The surface that this binder covered, on a DUF3168 domain-containing protein from Lactobacillaceae, was a stretch of β-strands flanked by loops. The strands offered hydrophobic side chains mixed with polar and acidic ones. The binder was a nanobody, which met them with its three CDR loops and part of its framework.

Target sequence: MTSPMNMLLNSIRDSLKTGDIPVKSRLPDATVPEPFIVIGTHFDDDAPSGKNGYEVLTTDLQIDLFYSIDSRTALEETIYSVKAQIKHATPQITRVTSNTITDDSVGRDVYHVIFIVTAII

Starting nanobody: QVQLVESGGGLVQAGGSLRLSCAASGSIDRIFRSGWYRQAPGKQRELVAAILSGWLGGYADSVKGRFTISRDNAKNTVYLQMNSLKPGDTAVYYCNLIYLNNNEVYKYWGQGTQVTVSS

Co-folded model of the target and the binder:
């Protein structure tokens, strides 16, 4: 019915809905103003957990936040809030890390925050 | 440092096809985004198609159904198959990469390849 990966993605989307930042399933065109979050990546670790015990599937997901270049302080508050929303979306999430760059791919500078989410499925 | 090599551009008649490739060489631990952007004279650079860590990130509305992005992770190469080309597709096409190396994130633009579609 619903795959473990889709259940994980739904948990994350549901948690992020409690915030004010729209969540997209793909990169929008340049007319869509930041902020927005894109959830468009799923890694399936094909190796179930080891043969010497129970099997655990671990996955790394990428979630991308695009944010106004206007204030680093506002960005850092937003990173903190979004990271917390992701981390607490489900107990299966064990780690969330982030990297921030300035992204100029759409003809203007935006902050681009790349979250890597580790989860047990 | 990573080097990006774009190839496959050129002159083609309307209705024709081209396939662009962008091969990344150098030390890359993880690719966060790879894709194609284009810039026509006097216009801003615009997204054509991108892949975000293995998912399709999107297509520009003007190329949907005609262009297909794909990648070969073993070669660190991203491709753009361009079919049913129109004069409005004339532009310099740039490969763009966001990647991780030694715990640092880098962004890199290729030098660009010219695509010219004649009517």
């Amino acid at each position: 019915m619903t795959s473990p990966m889709n259940m994980l993605l739904n948990s994350i989307r549901d948690s992020l809905k409690t915030g004010d930042i729209p969540v997209k399933s793909r990169l929008p065109d340049a007319t869509v103003p930041e902020p927005f979050i894109v959830i468009g990546t799923h890694f399936d670790d094909d190796a179930p957990s080891g043969k010497n015990g129970y099997e655990v599937l671990t996955t790394d997901l990428q979630i991308d936040l695009f944010y106004s270049i206007d204030s680093r302080t506002a960005l850092e508050e937003t990173i903190y809030s979004v990271k917390a929303q992701i981390k607490h979306a489900t107990p299966q999430i064990t780690r969330v890390t982030s990297n921030t760059i300035t992204d100029d791919s759409v003809g203007r500078d935006v902050y681009h925050v790349i979250f890597i989410v580790t989860a047990i499925i | 440092q990573v080097q990006l090599v774009e190839s496959g551009g050129g002159l083609v008649q309307a209705g024709g096809s081209l396939r662009l490739s962008c091969a990344a060489s150098g030390s890359i631990d993880r690719i966060f985004r790879s894709g194609w952007y284009r810039q026509a004279p006097g216009k801003q650079r615009e997204l054509v198609a991108a892949i975000l860590s293995g998912w399709l990130g999107g297509y520009a509305d003007s190329v949907k159904g005609r262009f297909t992005i794909s990648r070969d992770n073993a070669k660190n190469t991203v491709y753009l198959q361009m079919n049913s080309l129109k004069p409005g597709d004339t532009a310099v096409y740039y490969c763009n990469l966001i990647y991780l190396n030694n715990n640092e994130v880098y962004k890199y633009w290729g030098q660009g390849t010219q695509v010219t579609v004649s009517s």

Residues are numbered sequentially along each chain, not by an antibody scheme. In the starting model, the nanobody's CDR1 lay against target Q62, I114 and I116 and reached the acidic D60 and D103. CDR2 lay by target L27 and G40 to H42, while CDR3 covered target N99 and I101. All structures and changes in binding described here came from computation, not experiment. Each trial mutated the parent, meaning the best nanobody up to that point.

The first trial combined R33K in CDR1 with L52F and G57L in CDR2. R33 had formed a salt bridge with target D103 and a hydrogen bond to target S105, L52 had rested on target L27, and G57 had shared a backbone hydrogen bond with that same leucine. Predicted affinity was lower. F52 reached target L27, S105 and H112, but K33 only grazed S105, L57 had no steady contact, and the binder's W109 lost target D104 and S105. The lost polar contacts may have outweighed the new packing, though no single mutation could be blamed.

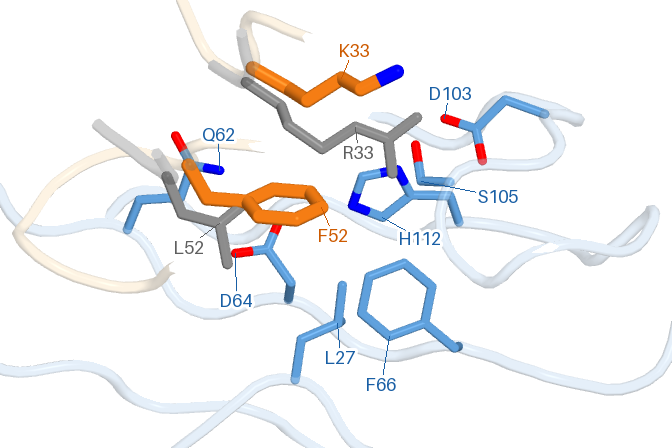
L52F and R33K near target L27, D103, S105 and H112, with old side chains in gray, new ones in orange and target residues in blue. Throughout, dashed lines are the polar contacts of just the one model drawn; the text counts only contacts that most of the models share.

Trial 2 made G57V alone, replacing the glycine whose backbone bonded to target L27. Predicted affinity was about the same, and the parent stayed. V57 lost that bond and just brushed target R26, while the binder's L52 and L56 gained packing on target V38 and G40, respectively. The gains perhaps offset the loss.

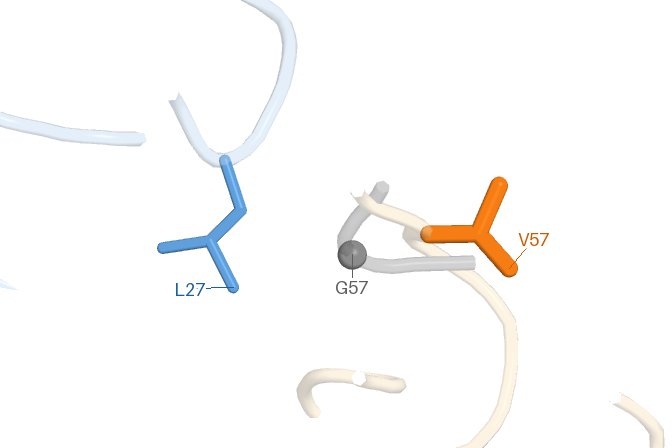
G57V beside target L27.

Trial 3 introduced A50R at a CDR2 alanine that had scarcely touched target L27. The calculation strongly disfavored it and gave no reliable pose. A long, charged side chain probably found no room beside the target's leucine.

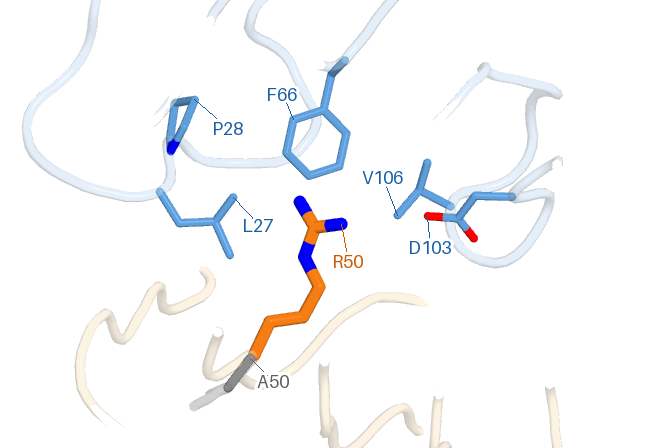
A50R with target L27, P28, F66, D103 and V106.

Trial 4 joined R30K, A50P and V105I. In CDR1, R30 had paired with target D60 and lain on I116; A50 had grazed target L27; and in CDR3, V105 had covered target N99 and I101. This variant was predicted to bind far worse, with no dependable placement. Proline could have distorted the backbone at the base of CDR2, but its effect was not separated from the others.

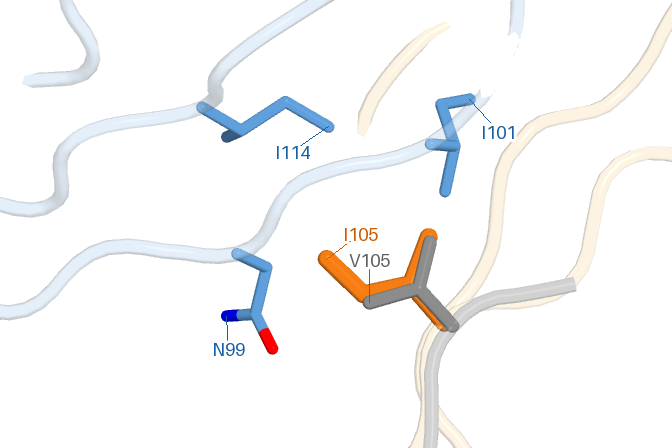
V105I, laid onto the parent's pose, with target N99, I101 and I114.

In trial 5, R33I replaced the arginine that engaged target D103 and S105. Predicted affinity was much lower, and the complex could not be modelled with confidence. Isoleucine offers neither a charge nor a side-chain hydrogen bond, so it would presumably have left the target's aspartate without a partner.

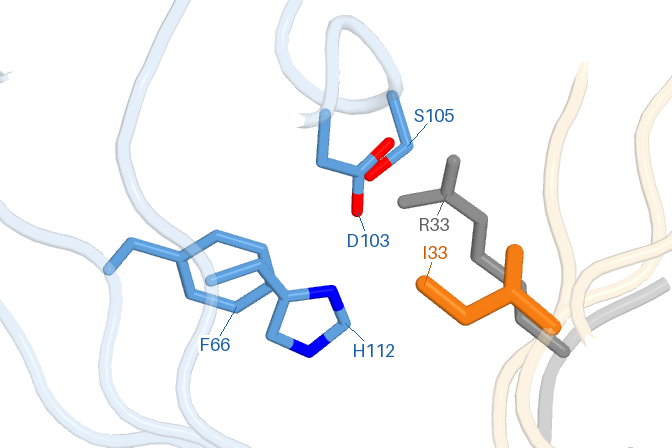
R33I with target F66, D103, S105 and H112.

Trial 6 returned to the glycine bonded to target L27, with G57A. The calculation disfavored this heavily and settled on no trustworthy pose. Simple crowding was a poor explanation, since the larger valine had been tolerated, and the contacts left the result unexplained.

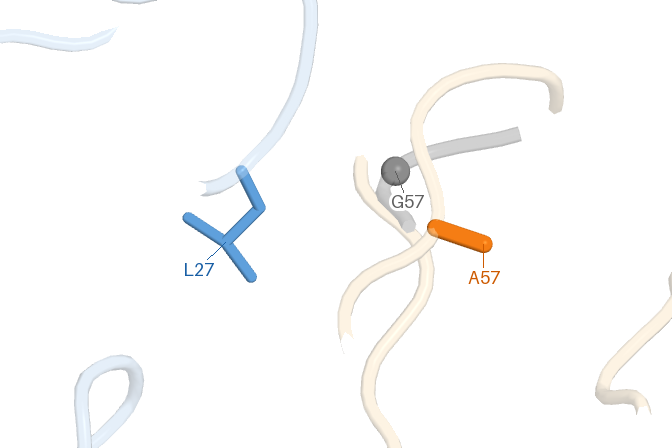
G57A next to target L27.

Trial 7 put L52Y in place of the leucine resting on target L27. The variant was predicted to bind much worse and had no convincing position on the target. The ring may have been too bulky here, or its hydroxyl costly to bury. Phenylalanine had at least been accommodated in trial 1, though in a variant that was also disfavored.

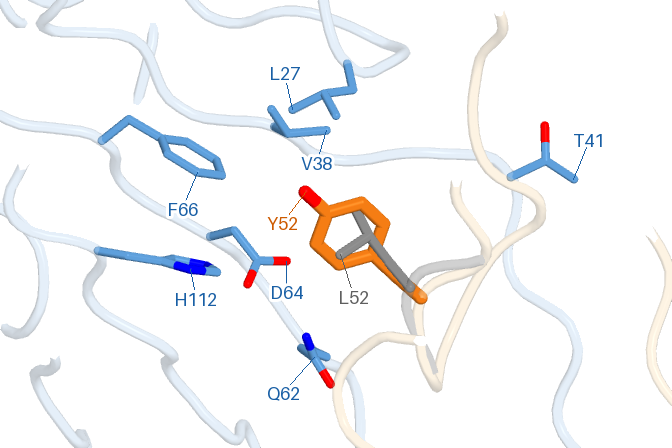
L52Y among target L27, V38, D64, F66 and H112.

Trial 8 combined F32D, S53T and G57S. In CDR1, F32 had packed against target Q62, I114 and I116, with its backbone hydrogen-bonded to Q62. In CDR2, S53 had also touched target Q62, and G57 had bonded to target L27. Predicted affinity was far lower, and no clear pose emerged. An aspartate facing isoleucines on an already acidic surface was a plausible cause, though not an isolated one.

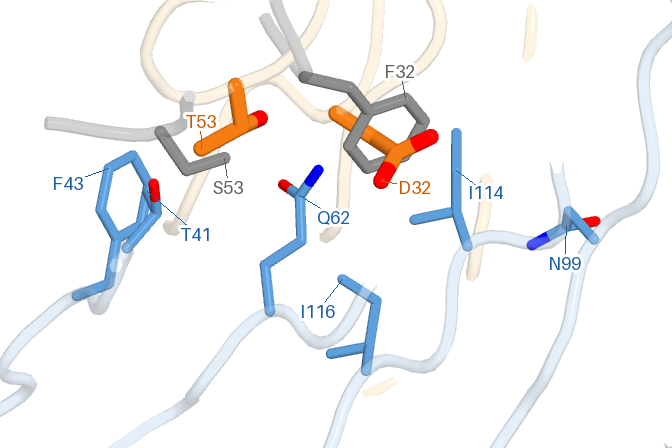
F32D and S53T near target T41, Q62, I114 and I116.

Trial 9 made I98P at the start of CDR3, where the isoleucine had leaned on target I101. It was strongly disfavored by the calculation, which could not place the nanobody reliably. Proline lacks a backbone NH and restricts the chain, so it may have disturbed the loop's base as well as removing hydrophobic contact.

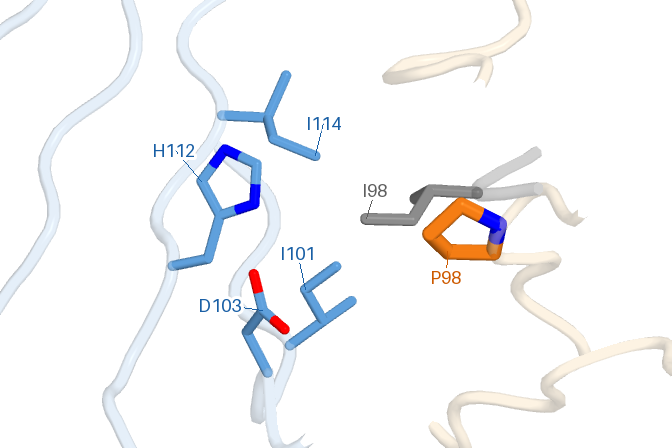
I98P with target I101, D103, H112 and I114.

In trial 10, F32M exchanged the ring lying on target Q62, I114 and I116 for a flexible chain. Binding was predicted to be far worse, without a credible pose. Hydrophobicity alone was apparently insufficient here, although there were no modelled contacts to show why.

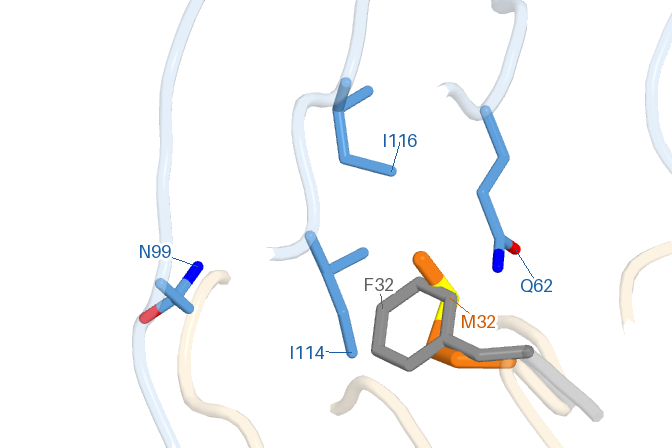
F32M facing target Q62, N99, I114 and I116.

Trial 11 tested R33K by itself, at the arginine that met target D103 and S105. Predicted affinity was higher, and this variant became the parent. K33 kept both the salt bridge and the hydrogen bond, and the binder's L52 gained packing on target V38. The slimmer lysine may have preserved the charge pair while letting its neighbors settle closer. The outcome of trial 1 therefore probably arose from the accompanying mutations or from the combination.

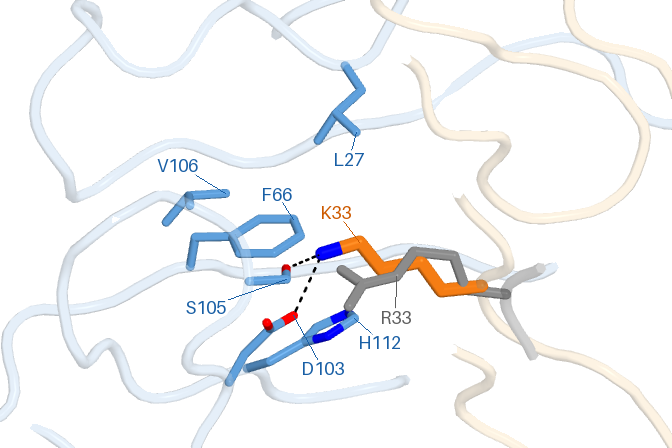
R33K with target L27, F66, D103, S105 and H112.

Trial 12 made S53G, removing the CDR2 side chain that touched target Q62. The calculation favored it, so the new parent carried R33K and S53G. G53 hardly met Q62, while the binder's R30 regained packing on target I116. One like-charge approach disappeared (binder D61 with target D29) as another returned (binder K64 with target R26). Glycine may have given the loop room or flexibility, but the contacts offered no clear explanation.

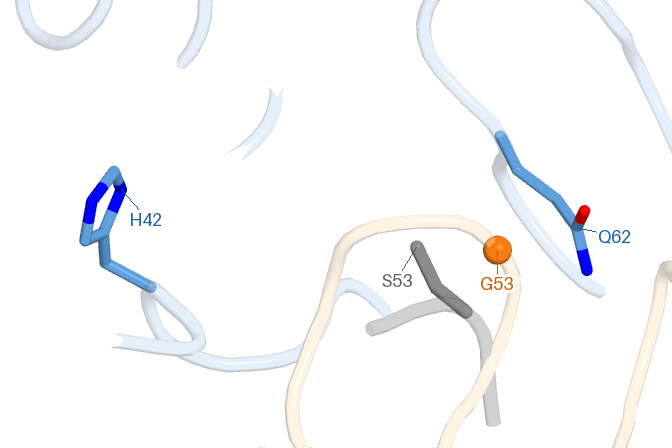
S53G near target H42 and Q62.

Trial 13 introduced F32N at the phenylalanine packed on target Q62, I114 and I116. The variant was predicted to bind worse. N32 kept the backbone bond and the packing on Q62 and I114, and added hydrogen bonds to target Q62 and D64, but it no longer reached I116. New hydrogen bonds must repay the cost of stripping water from polar groups, and these perhaps did not make up for the lost nonpolar surface.

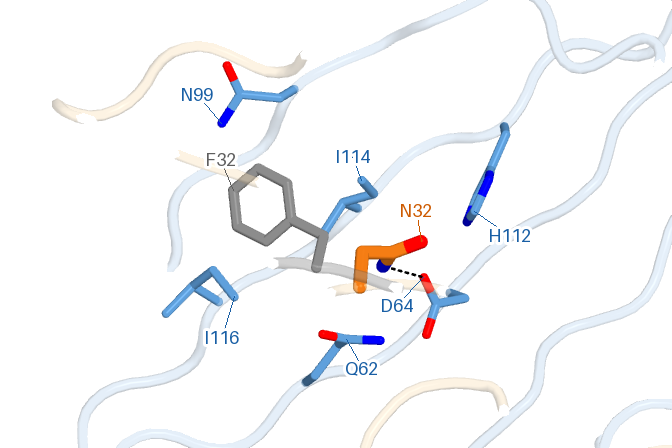
F32N with target Q62, D64, I114 and I116.

Trial 14 combined F32I with W55Y and L56A in CDR2. F32 had covered target Q62, I114 and I116. W55 had packed on target L9, G40, T41 and H42 and bonded to the backbone of Q62, whereas L56 had only skimmed target S25, T41 and F43. Predicted affinity was higher, and all three mutations passed into the parent.

The pose shifted. I32 retained target Q62 and I114, Y55 lay on target R26 and T41, and A56 made a backbone hydrogen bond to R26. The binder's L52 gained target F66, while framework Y37 and R45 gained target V106 and the S105 backbone, respectively. Lost were the links from binder R30 to target D60, K33 to target S105, and G57 to target L27. Smaller side chains may have allowed a better overall seating, but the credit belonged to the set.

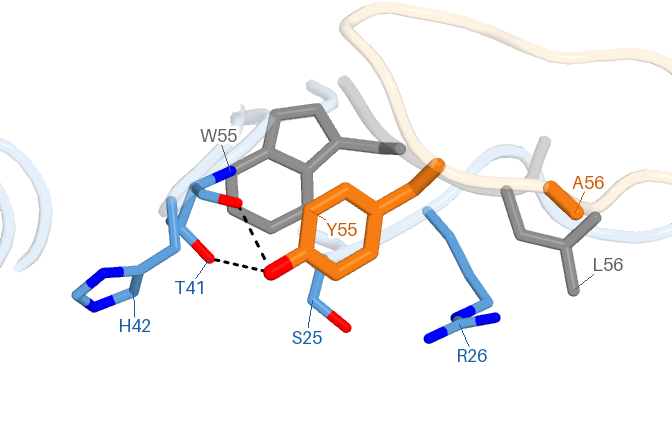
W55Y and L56A, with the old binder laid onto the new pose, beside target S25, R26, T41 and H42.

Trial 15 made A56Y, at the alanine whose backbone bonded to target R26. The calculation disfavored it by a wide margin. Y56 lost that bond and only grazed target R26 and L27. Across the interface, the binder's Y37 moved from target S105 and V106 to D104, and R45 lost its bond to the S105 backbone. The large ring seemed to have unsettled the whole pose.

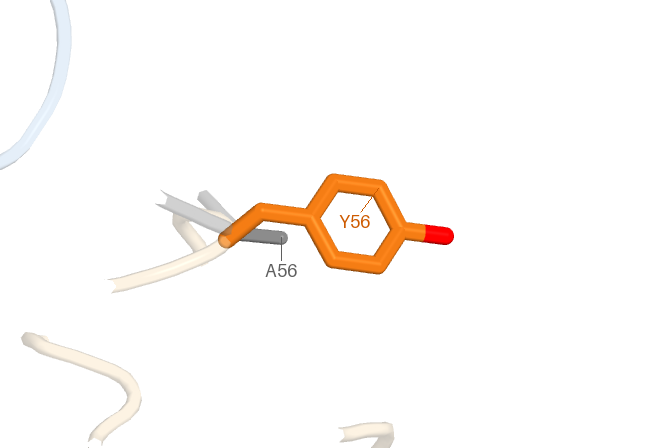
A56Y, with no target residue close enough to be drawn.

In trial 16, Y55L replaced the tyrosine lying on target R26 and T41. Predicted affinity was essentially unchanged, so the parent kept tyrosine. L55 packed on target G40 and T41, suggesting that this site could use either an aromatic or an aliphatic side chain.

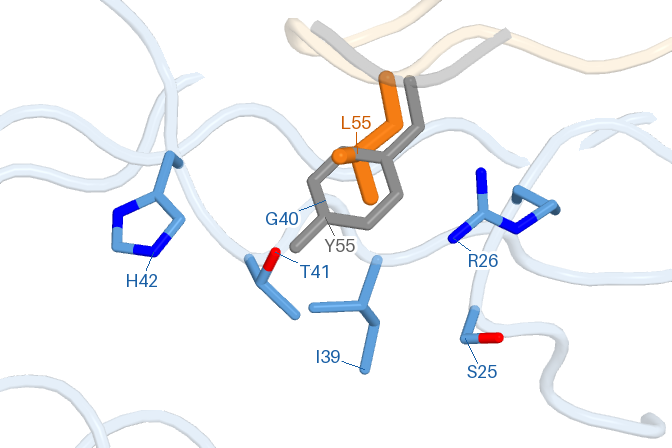
Y55L with target R26, G40, T41 and H42.

Trial 17 combined I32T, G53K and V105L. I32 had engaged target Q62 and I114, G53 had brushed target G40 and Q62, and V105 had covered target N99, I101 and I114. The variant was predicted to bind far worse. T32 kept the same partners, K53 packed on target Q62 and bonded to the D60 backbone, and L105 added target T100. The binder's R30 and K33 recovered target D60 and S105, respectively, but Y37 lost target V106 and R45 lost the S105 backbone. Those framework contacts had also vanished in trial 15, hinting that they mattered, although the responsible mutation was not identified.

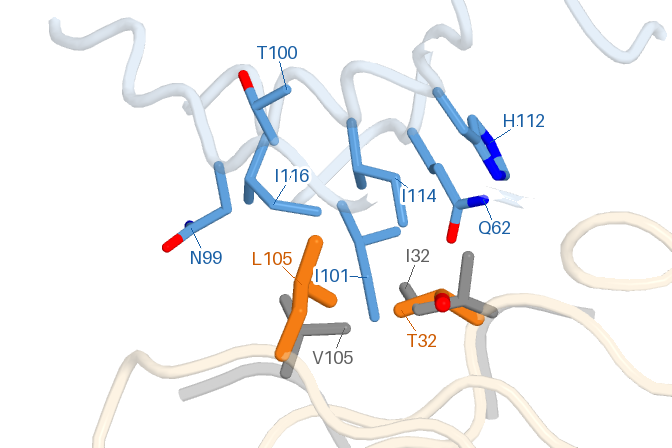
V105L and I32T with target Q62, N99, T100, I101 and I114.

The best design overall was the one from trial 14, carrying F32I, R33K, S53G, W55Y and L56A. It was predicted to bind far better than the starting nanobody, and its interface was modelled with confidence.

Final nanobody: QVQLVESGGGLVQAGGSLRLSCAASGSIDRIIKSGWYRQAPGKQRELVAAILGGYAGGYADSVKGRFTISRDNAKNTVYLQMNSLKPGDTAVYYCNLIYLNNNEVYKYWGQGTQVTVSS

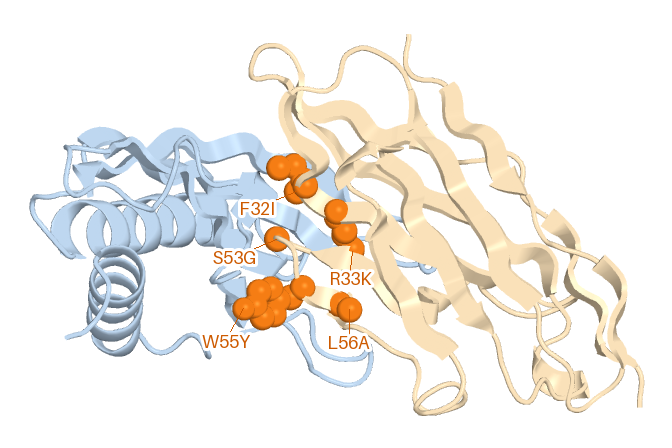
The final complex, with the target in pale blue, the binder in pale orange and side chains that differ from the start as orange spheres.

Taken together, the predictions favored nonpolar cover of the target's strands. Binder I32 lay on target Q62 and I114, I98 and V105 on target I101, R30 and L100 on target I116, and L52 against target L27, V38, D64 and F66. They also favored a positive charge at binder position 33 facing target D103, with lysine ahead of arginine.

At the edges, the preferred design held the target's loops through backbone hydrogen bonds, from binder A56 to target R26, G58 to target L27 and R45 to target S105, with framework Y37 packed on target S105 and V106. The calculations favored small residues at binder positions 53 and 56 and accepted tyrosine or leucine at 55. They argued against arginine at 50, aromatic rings at 52, tyrosine at 56, proline at 98, alanine at 57, loss of the charge at 33, and methionine or polar residues at 32. Extra hydrogen bonds did not by themselves raise predicted affinity on this surface.